Interviewer: A binder for this site on Helicobacter GTP cyclohydrolase has to cover greasy helical surface while accommodating the acidic and basic side chains around it. Here are the sequences.

Target: MKLFVCIVNYIKPLDKVEEVLPLHRAYLQECYNKGFLLASGPKNPRDGGLIIGKFKDKQEAILFSKNDPFCQKDIAEYDIIEFDAVLHSSHLNAFLS

Starting minibinder: SYKDLYEEIKELVKSTENPKAKSRALEVLKEAERFIENGESDEEIEQNFKIVLIIIKLILKNN

Predicted complex (target, then binder):
Amino acid sequence: MKLFVCIVNYIKPLDKVEEVLPLHRAYLQECYNKGFLLASGPKNPRDGGLIIGKFKDKQEAILFSKNDPFCQKDIAEYDIIEFDAVLHSSHLNAFLS
Amino acid sequence: SYKDLYEEIKELVKSTENPKAKSRALEVLKEAERFIENGESDEEIEQNFKIVLIIIKLILKNN
């Protein structure tokens, strides 16, 4: 499994984002339940959000992003960045194992 | 139309026996029903129900 930062860039006004947000959160909750996601939330300023997770490769991260209601409804576009956790808190040992 | 998808979603939720899975699926179904109430076009409602169906299937597989 590899680590990814997903930058979620809103391309619609916040009122349109708010309409889809419950489905987006329901989708992410199921991805958390599967154990793929570490943390996520809105950015400051709130022009998007950030999602940190693990996937087999970038192709699986892209598939995850395409299944997000935000992508399916054209609310947001993802920038997907793979990185190596060369240094990390011991709190992440179980997530990374 | 969205009406066939709506019946499929309701049947999946109704047939779910796991209480935690059923409760989460019911919350997602309520969000889908809000799209009907909001006066969205039939095409937008159908798209939203396809999304809801994907999410409910994930809920059921996780439980």
């Amino acid at each position: 499994m590899k680590l990814f930062v997903c930058i979620v860039n809103y391309i619609k006004p916040l009122d349109k984002v708010e309409e889809v947000l419950p489905l987006h959160r329901a989708y992410l909750q199921e991805c958390y339940n599967k154990g793929f996601l570490l943390a996520s939330g809105p950015k400051n300023p709130r022009d998007g959000g950030l999602i940190i997770g693990k996937f087999k490769d970038k192709q699986e991260a892209i598939l995850f992003s395409k299944n997000d209601p935000f992508c399916q409804k054209d609310i947001a576009e993802y920038d997907i960045i793979e990185f190596d956790a060369v240094l990390h808190s011991s709190h992440l040992n179980a997530f990374l194992s | 139309s969205y009406k066939d998808l709506y019946e499929e979603i309701k049947e999946l939720v109704k047939s779910t026996e796991n209480p935690k899975a059923k409760s989460r699926a019911l919350e997602v179904l309520k969000e889908a029903e809000r799209f009907i109430e909001n006066g969205e076009s039939d095409e937008e409602i159908e798209q939203n129900f396809k999304i809801v169906l994907i999410i409910i299937k994930l809920i059921l597989k996780n439980n």

What are the answers based on?

Designer: Every structure and outcome is a computer prediction, with no experiment behind it. Each candidate is compared with the reference, meaning the best design so far.

Interviewer: Take Q47L+N48S, in binder helix 3. Both old residues lie against target K73. Q47 also hydrogen-bonds to the backbone of target Q72, and N48 to K73.

Designer: The pair is predicted to be helpful and becomes the reference. L47 rests against K73, S48 keeps that hydrogen bond, and binder F35 shifts from target L23 to K73. Lysine's hydrocarbon stem may suit these nonpolar neighbors, though neither swap can be credited alone.

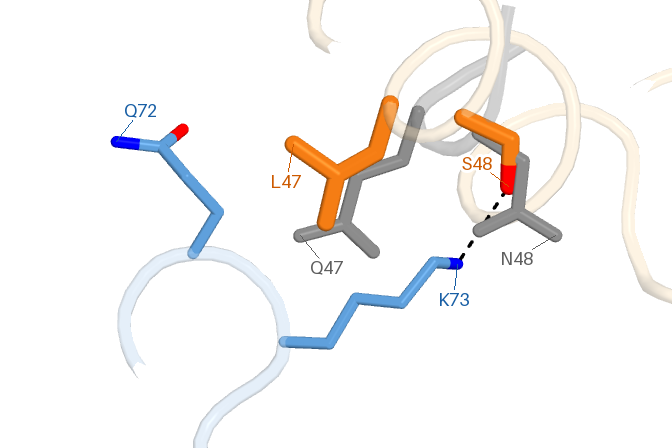
Q47L+N48S beside target Q72 and K73, with old side chains gray, new ones orange and target residues blue. The close-ups each come from a single predicted structure, whose polar contacts are dashed; only those that persist from model to model count as bonds in the text.

Interviewer: What about E44D+L58M? Binder E44 forms a salt bridge with target K73, and L58 leans on target Y27 and E30.

Designer: This is predicted to be harmless but no improvement, so the reference stays. M58 keeps leucine's partners, while the shorter D44 only grazes K73 and binder L47 loses touch with it. The contacts don't explain why those losses are tolerated.

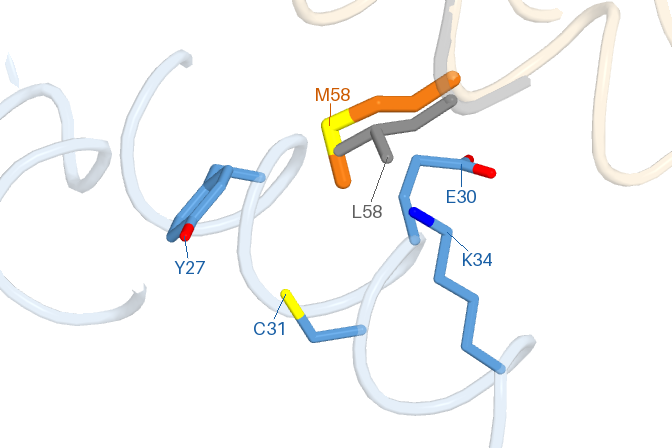
L58M with target Y27, E30, C31 and K34.

Interviewer: S48A removes the binder hydroxyl that hydrogen-bonds to target K73. How does it fare?

Designer: It is predicted to be very harmful, leaving no reliable placement for the binder. Asparagine and serine can both hydrogen-bond to that lysine and alanine's side chain cannot, so a polar partner probably matters here.

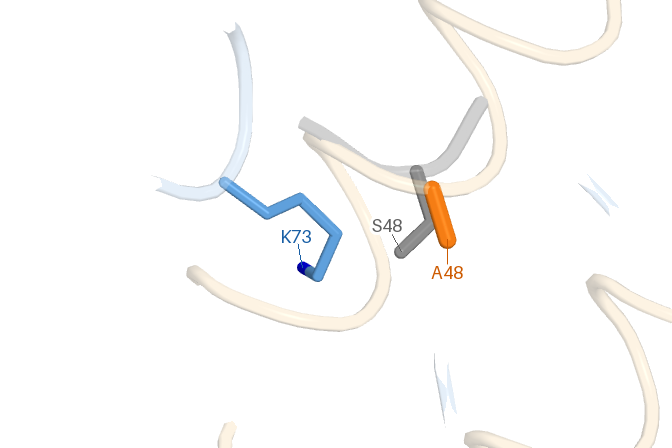
S48A next to target K73.

Interviewer: R24V+E44Q alters two binder residues in salt bridges, R24 with target E30 and E44 with target K73.

Designer: Together they are predicted to be severely harmful, and the docking becomes uncertain. Losing both charge pairs is a plausible cause, but I can't divide the blame.

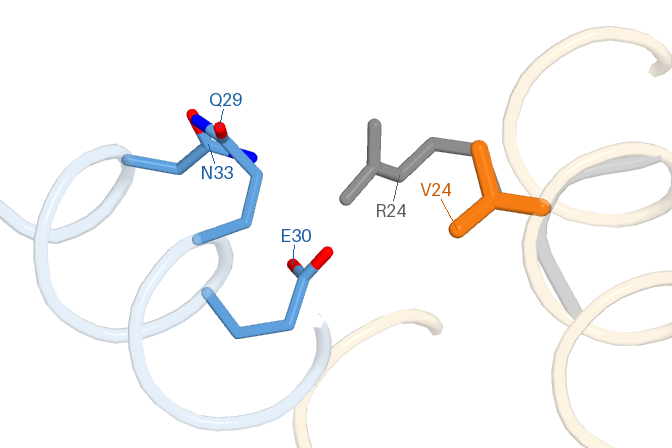
R24V laid onto the earlier design's pose, near target Q29, E30 and N33.

Interviewer: And I51Q? The binder's isoleucine nestles against target P69, Q72 and K73.

Designer: That swap is predicted to be harmful. Glutamine reaches the same residues, and binder E44 adds a backbone hydrogen bond with K73. A polar amide is likely a poorer match than isoleucine for a proline ring and the carbon stems beside it.

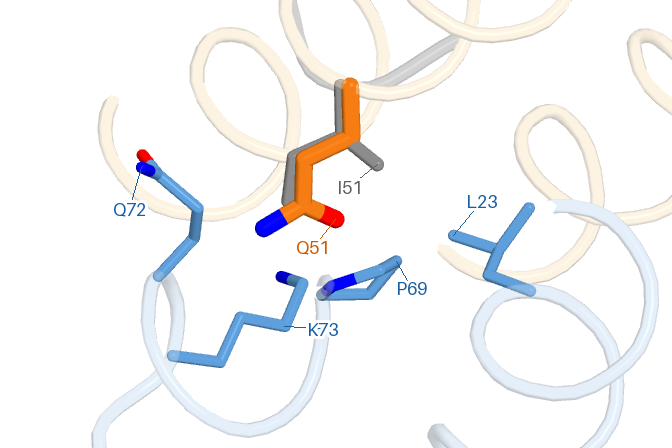
I51Q among target L23, P69, Q72 and K73.

Interviewer: In binder helix 2, E31 touches target P22 and L23, and F35 touches target K73. What does E31D+F35M do?

Designer: The combination is predicted to be harmful. D31 retains only P22, M35 merely brushes target E19, V20, L23 and K73, and binder L47 slips off K73. A shorter acid and a missing ring seem to loosen the fit, though their effects aren't separated.

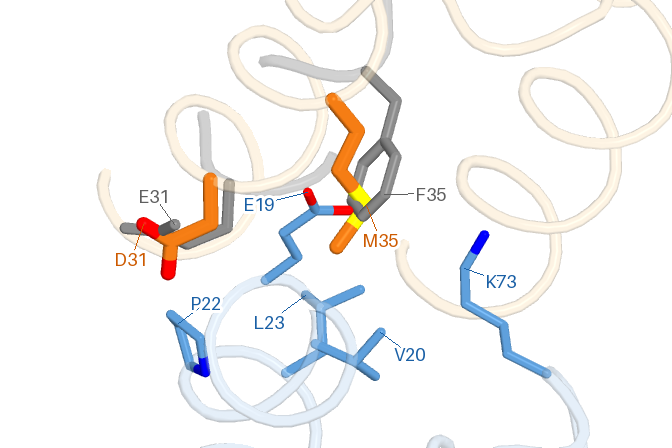
E31D+F35M with target E19, V20, P22, L23 and K73.

Interviewer: Consider F35R+N62W. Binder F35 lies against target K73, while N62 hydrogen-bonds to target E30, backbone included, and touches target K34.

Designer: It is predicted to be strongly harmful, with no trustworthy arrangement of the chains. Arginine would bring positive charge near a lysine, and bulky tryptophan may disrupt asparagine's hydrogen bonds. Either could be responsible.

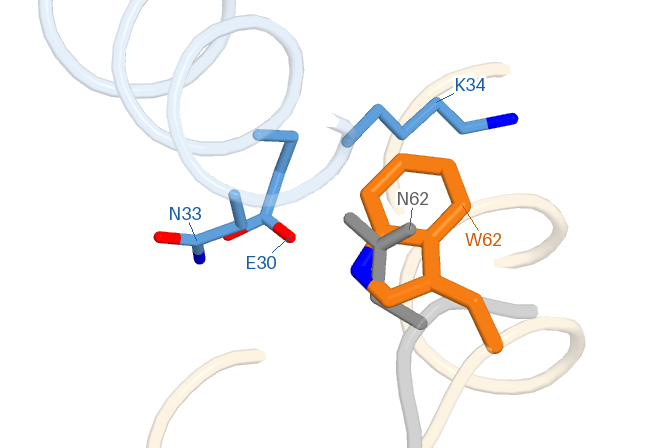
N62W laid onto the earlier design's pose, beside target E30, N33 and K34.

Interviewer: How about E31H+E40Q? Binder E31 meets target P22 and L23, and E40, in a loop, sits near the like charge of target E19.

Designer: This candidate is predicted to be very harmful, and the binder finds no dependable position. Removing a repulsion sounds favorable, so the starting contacts offer no explanation, and this result alone can't single out either swap.

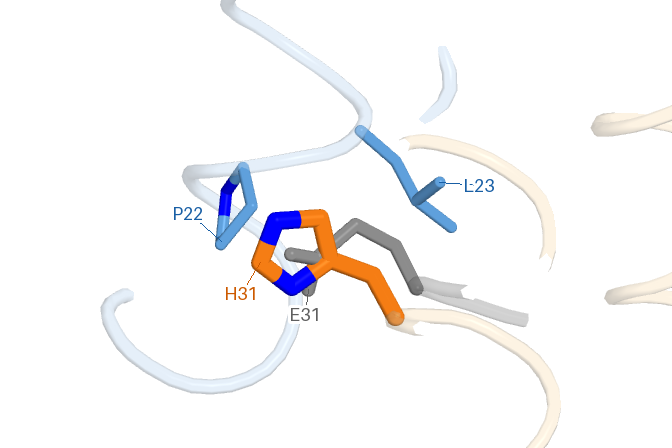
E31H near target P22 and L23.

Interviewer: R24Q+L47I changes the binder arginine paired with target E30 and the leucine resting on target K73.

Designer: They are predicted to be harmful together. Q24 has no lasting partner, and I47 only skims Q72 and K73. Binder E31 loses target L23 as I51 gains it, and E44 adds a backbone hydrogen bond with K73. The missing salt bridge or isoleucine's different branching may outweigh those gains.

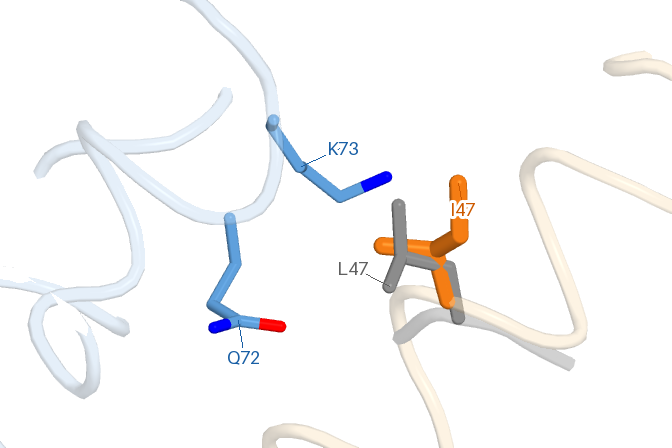
L47I with target Q72 and K73.

Interviewer: Suppose E31H comes alone, replacing the binder glutamate against target P22 and L23.

Designer: By itself it is predicted to be helpful, and it joins the reference. Histidine keeps both partners, and its largely uncharged ring probably suits these nonpolar residues better than a carboxylate. That points to E40Q, alone or in combination, as the earlier pair's problem.

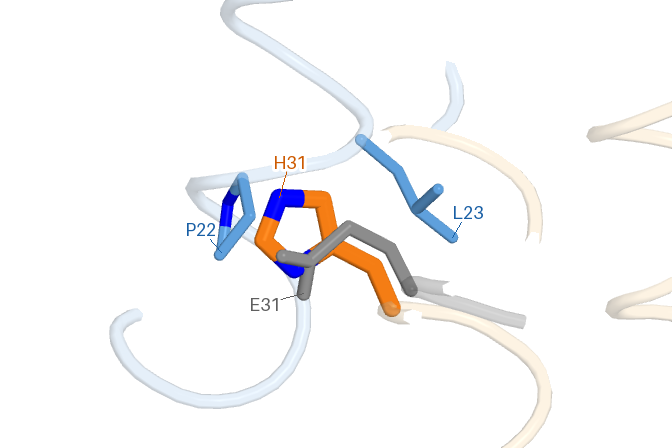
E31H against target P22 and L23.

Interviewer: E27G affects a residue in binder helix 2 that has no persistent contact with the target.

Designer: The change is predicted to be severely harmful, and no convincing complex emerges. Interface contacts don't account for it. Glycine favors flexibility, so it may weaken the helix that presents binder R24, H31 and F35.

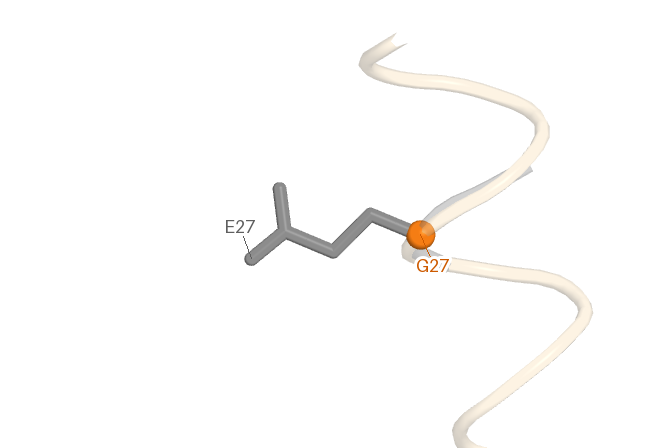
E27G laid onto the earlier design's pose, with no target residue close enough to draw.

Interviewer: Binder A25, in the same helix, also lacks a regular target partner. What happens with A25M?

Designer: Methionine is predicted to be helpful and is carried forward. It makes no consistent target contact either. Better packing within the binder is possible, but that is conjecture.

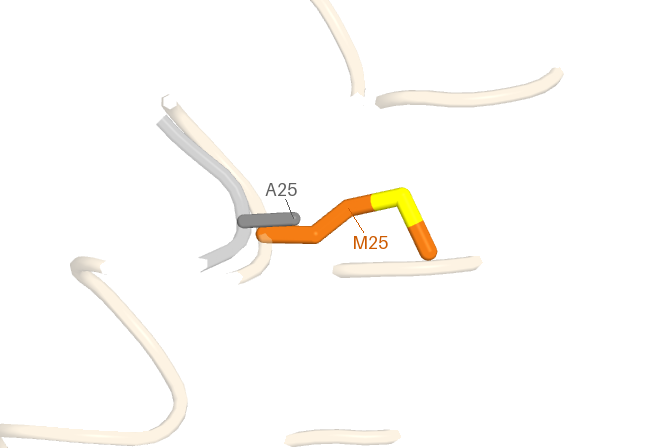
A25M, with no target residue near enough to draw.

Interviewer: Now E44D+I55W. Binder E44 holds target K73 through a salt bridge and a backbone hydrogen bond, and I55 sits against target L23, A26 and Y27.

Designer: The pairing is predicted to be highly harmful, leaving the binding geometry unresolved. E44D appeared in a tolerated candidate before, so I suspect tryptophan is too large against the target helix, although it isn't isolated here.

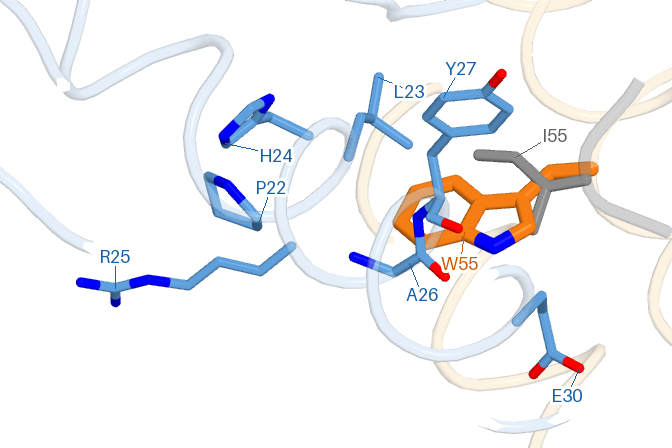
I55W laid onto the earlier design's pose, with nearby target residues including L23, A26, Y27 and E30.

Interviewer: What of A32N, where the binder's alanine makes only glancing contact with target L23?

Designer: It too is predicted to be very harmful, and the binder's position becomes doubtful. A larger, polar side chain may fit badly beside the leucine, and asparagine is also less favorable in helices.

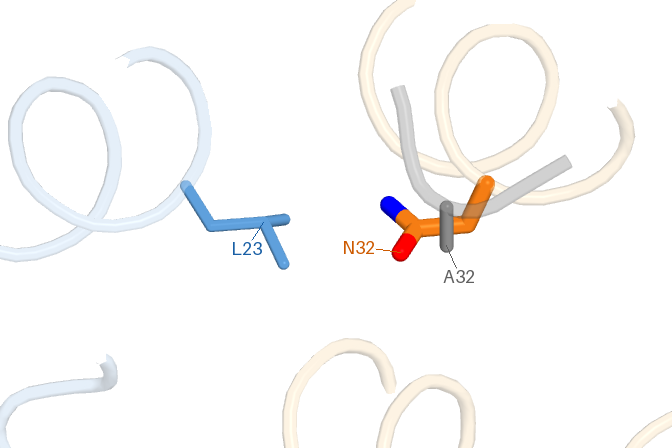
A32N beside target L23.

Interviewer: E40L removes the binder loop's negative charge near target E19.

Designer: That is predicted to be strongly harmful, with no settled docking. Both candidates that replace E40 fare badly, one with a polar side chain and one with a greasy one. The glutamate may support the loop's shape, but its target contacts don't show why it matters.

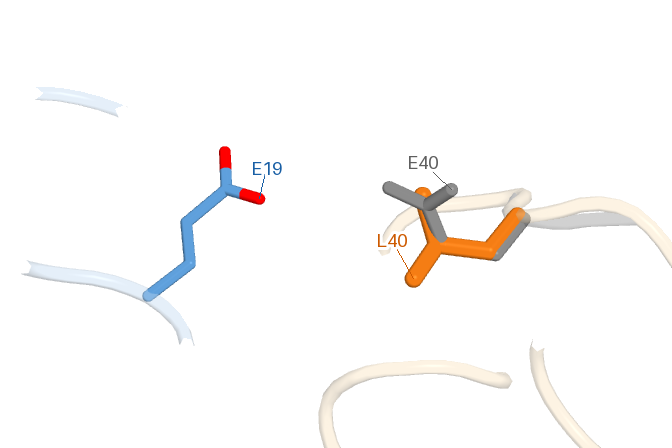
E40L laid onto the earlier design's pose, near target E19.

Interviewer: And N38K+N63Q? Neither binder asparagine, in helix 2 or at the chain's end, engages the target consistently.

Designer: These swaps are predicted to be helpful and enter the reference. K38 forms a salt bridge with target E19, while Q63 stays unengaged. The new charge pair is the likelier reason, though the swaps are only seen together.

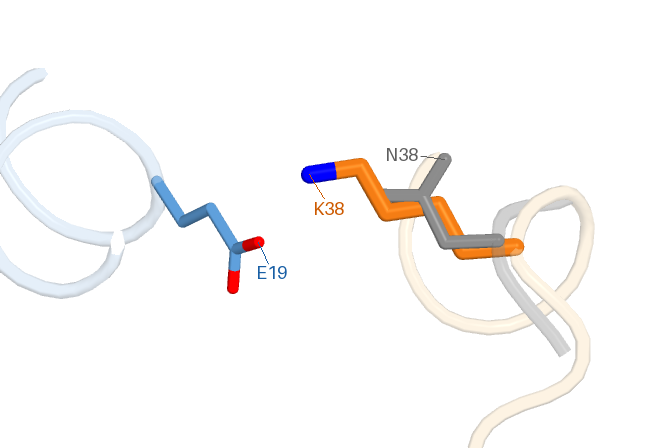
N38K with target E19.

Interviewer: Which design comes out best overall?

Designer: The one carrying A25M+E31H+N38K+Q47L+N48S+N63Q. It is predicted to be far better than the start, with a confidently modelled interface.

Its sequence is: SYKDLYEEIKELVKSTENPKAKSRMLEVLKHAERFIEKGESDEEIELSFKIVLIIIKLILKNQ

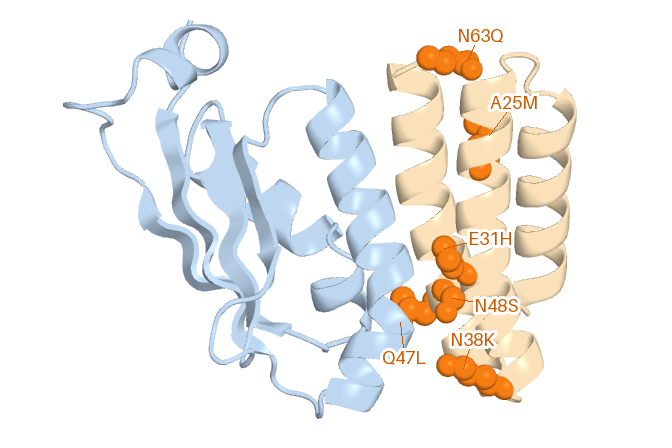
The final complex, target pale blue and binder pale orange, with side chains that differ from the start as orange spheres.

Interviewer: So what does this target want from a binder?

Designer: The predictions favor surrounding target K73 with nonpolar side chains at binder positions 35, 47 and 51, a hydrogen-bonding one at 48 and an acid at 44. They favor histidine at binder 31 against target P22 and L23, and medium-sized hydrophobes at binder 55, 58 and 59 along target A26, Y27 and E30, with binder I54 against target N67.

For the target's acids, they favor binder R24 and N62 facing E30, and binder K38 facing E19. Within the binder, they favor methionine at 25 and keeping A32 and E40. They disfavor glycine at 27, alanine at 48 and glutamine at 51, and, less certainly because those swaps come in pairs, tryptophan at 55 or 62 and losing the arginine at 24.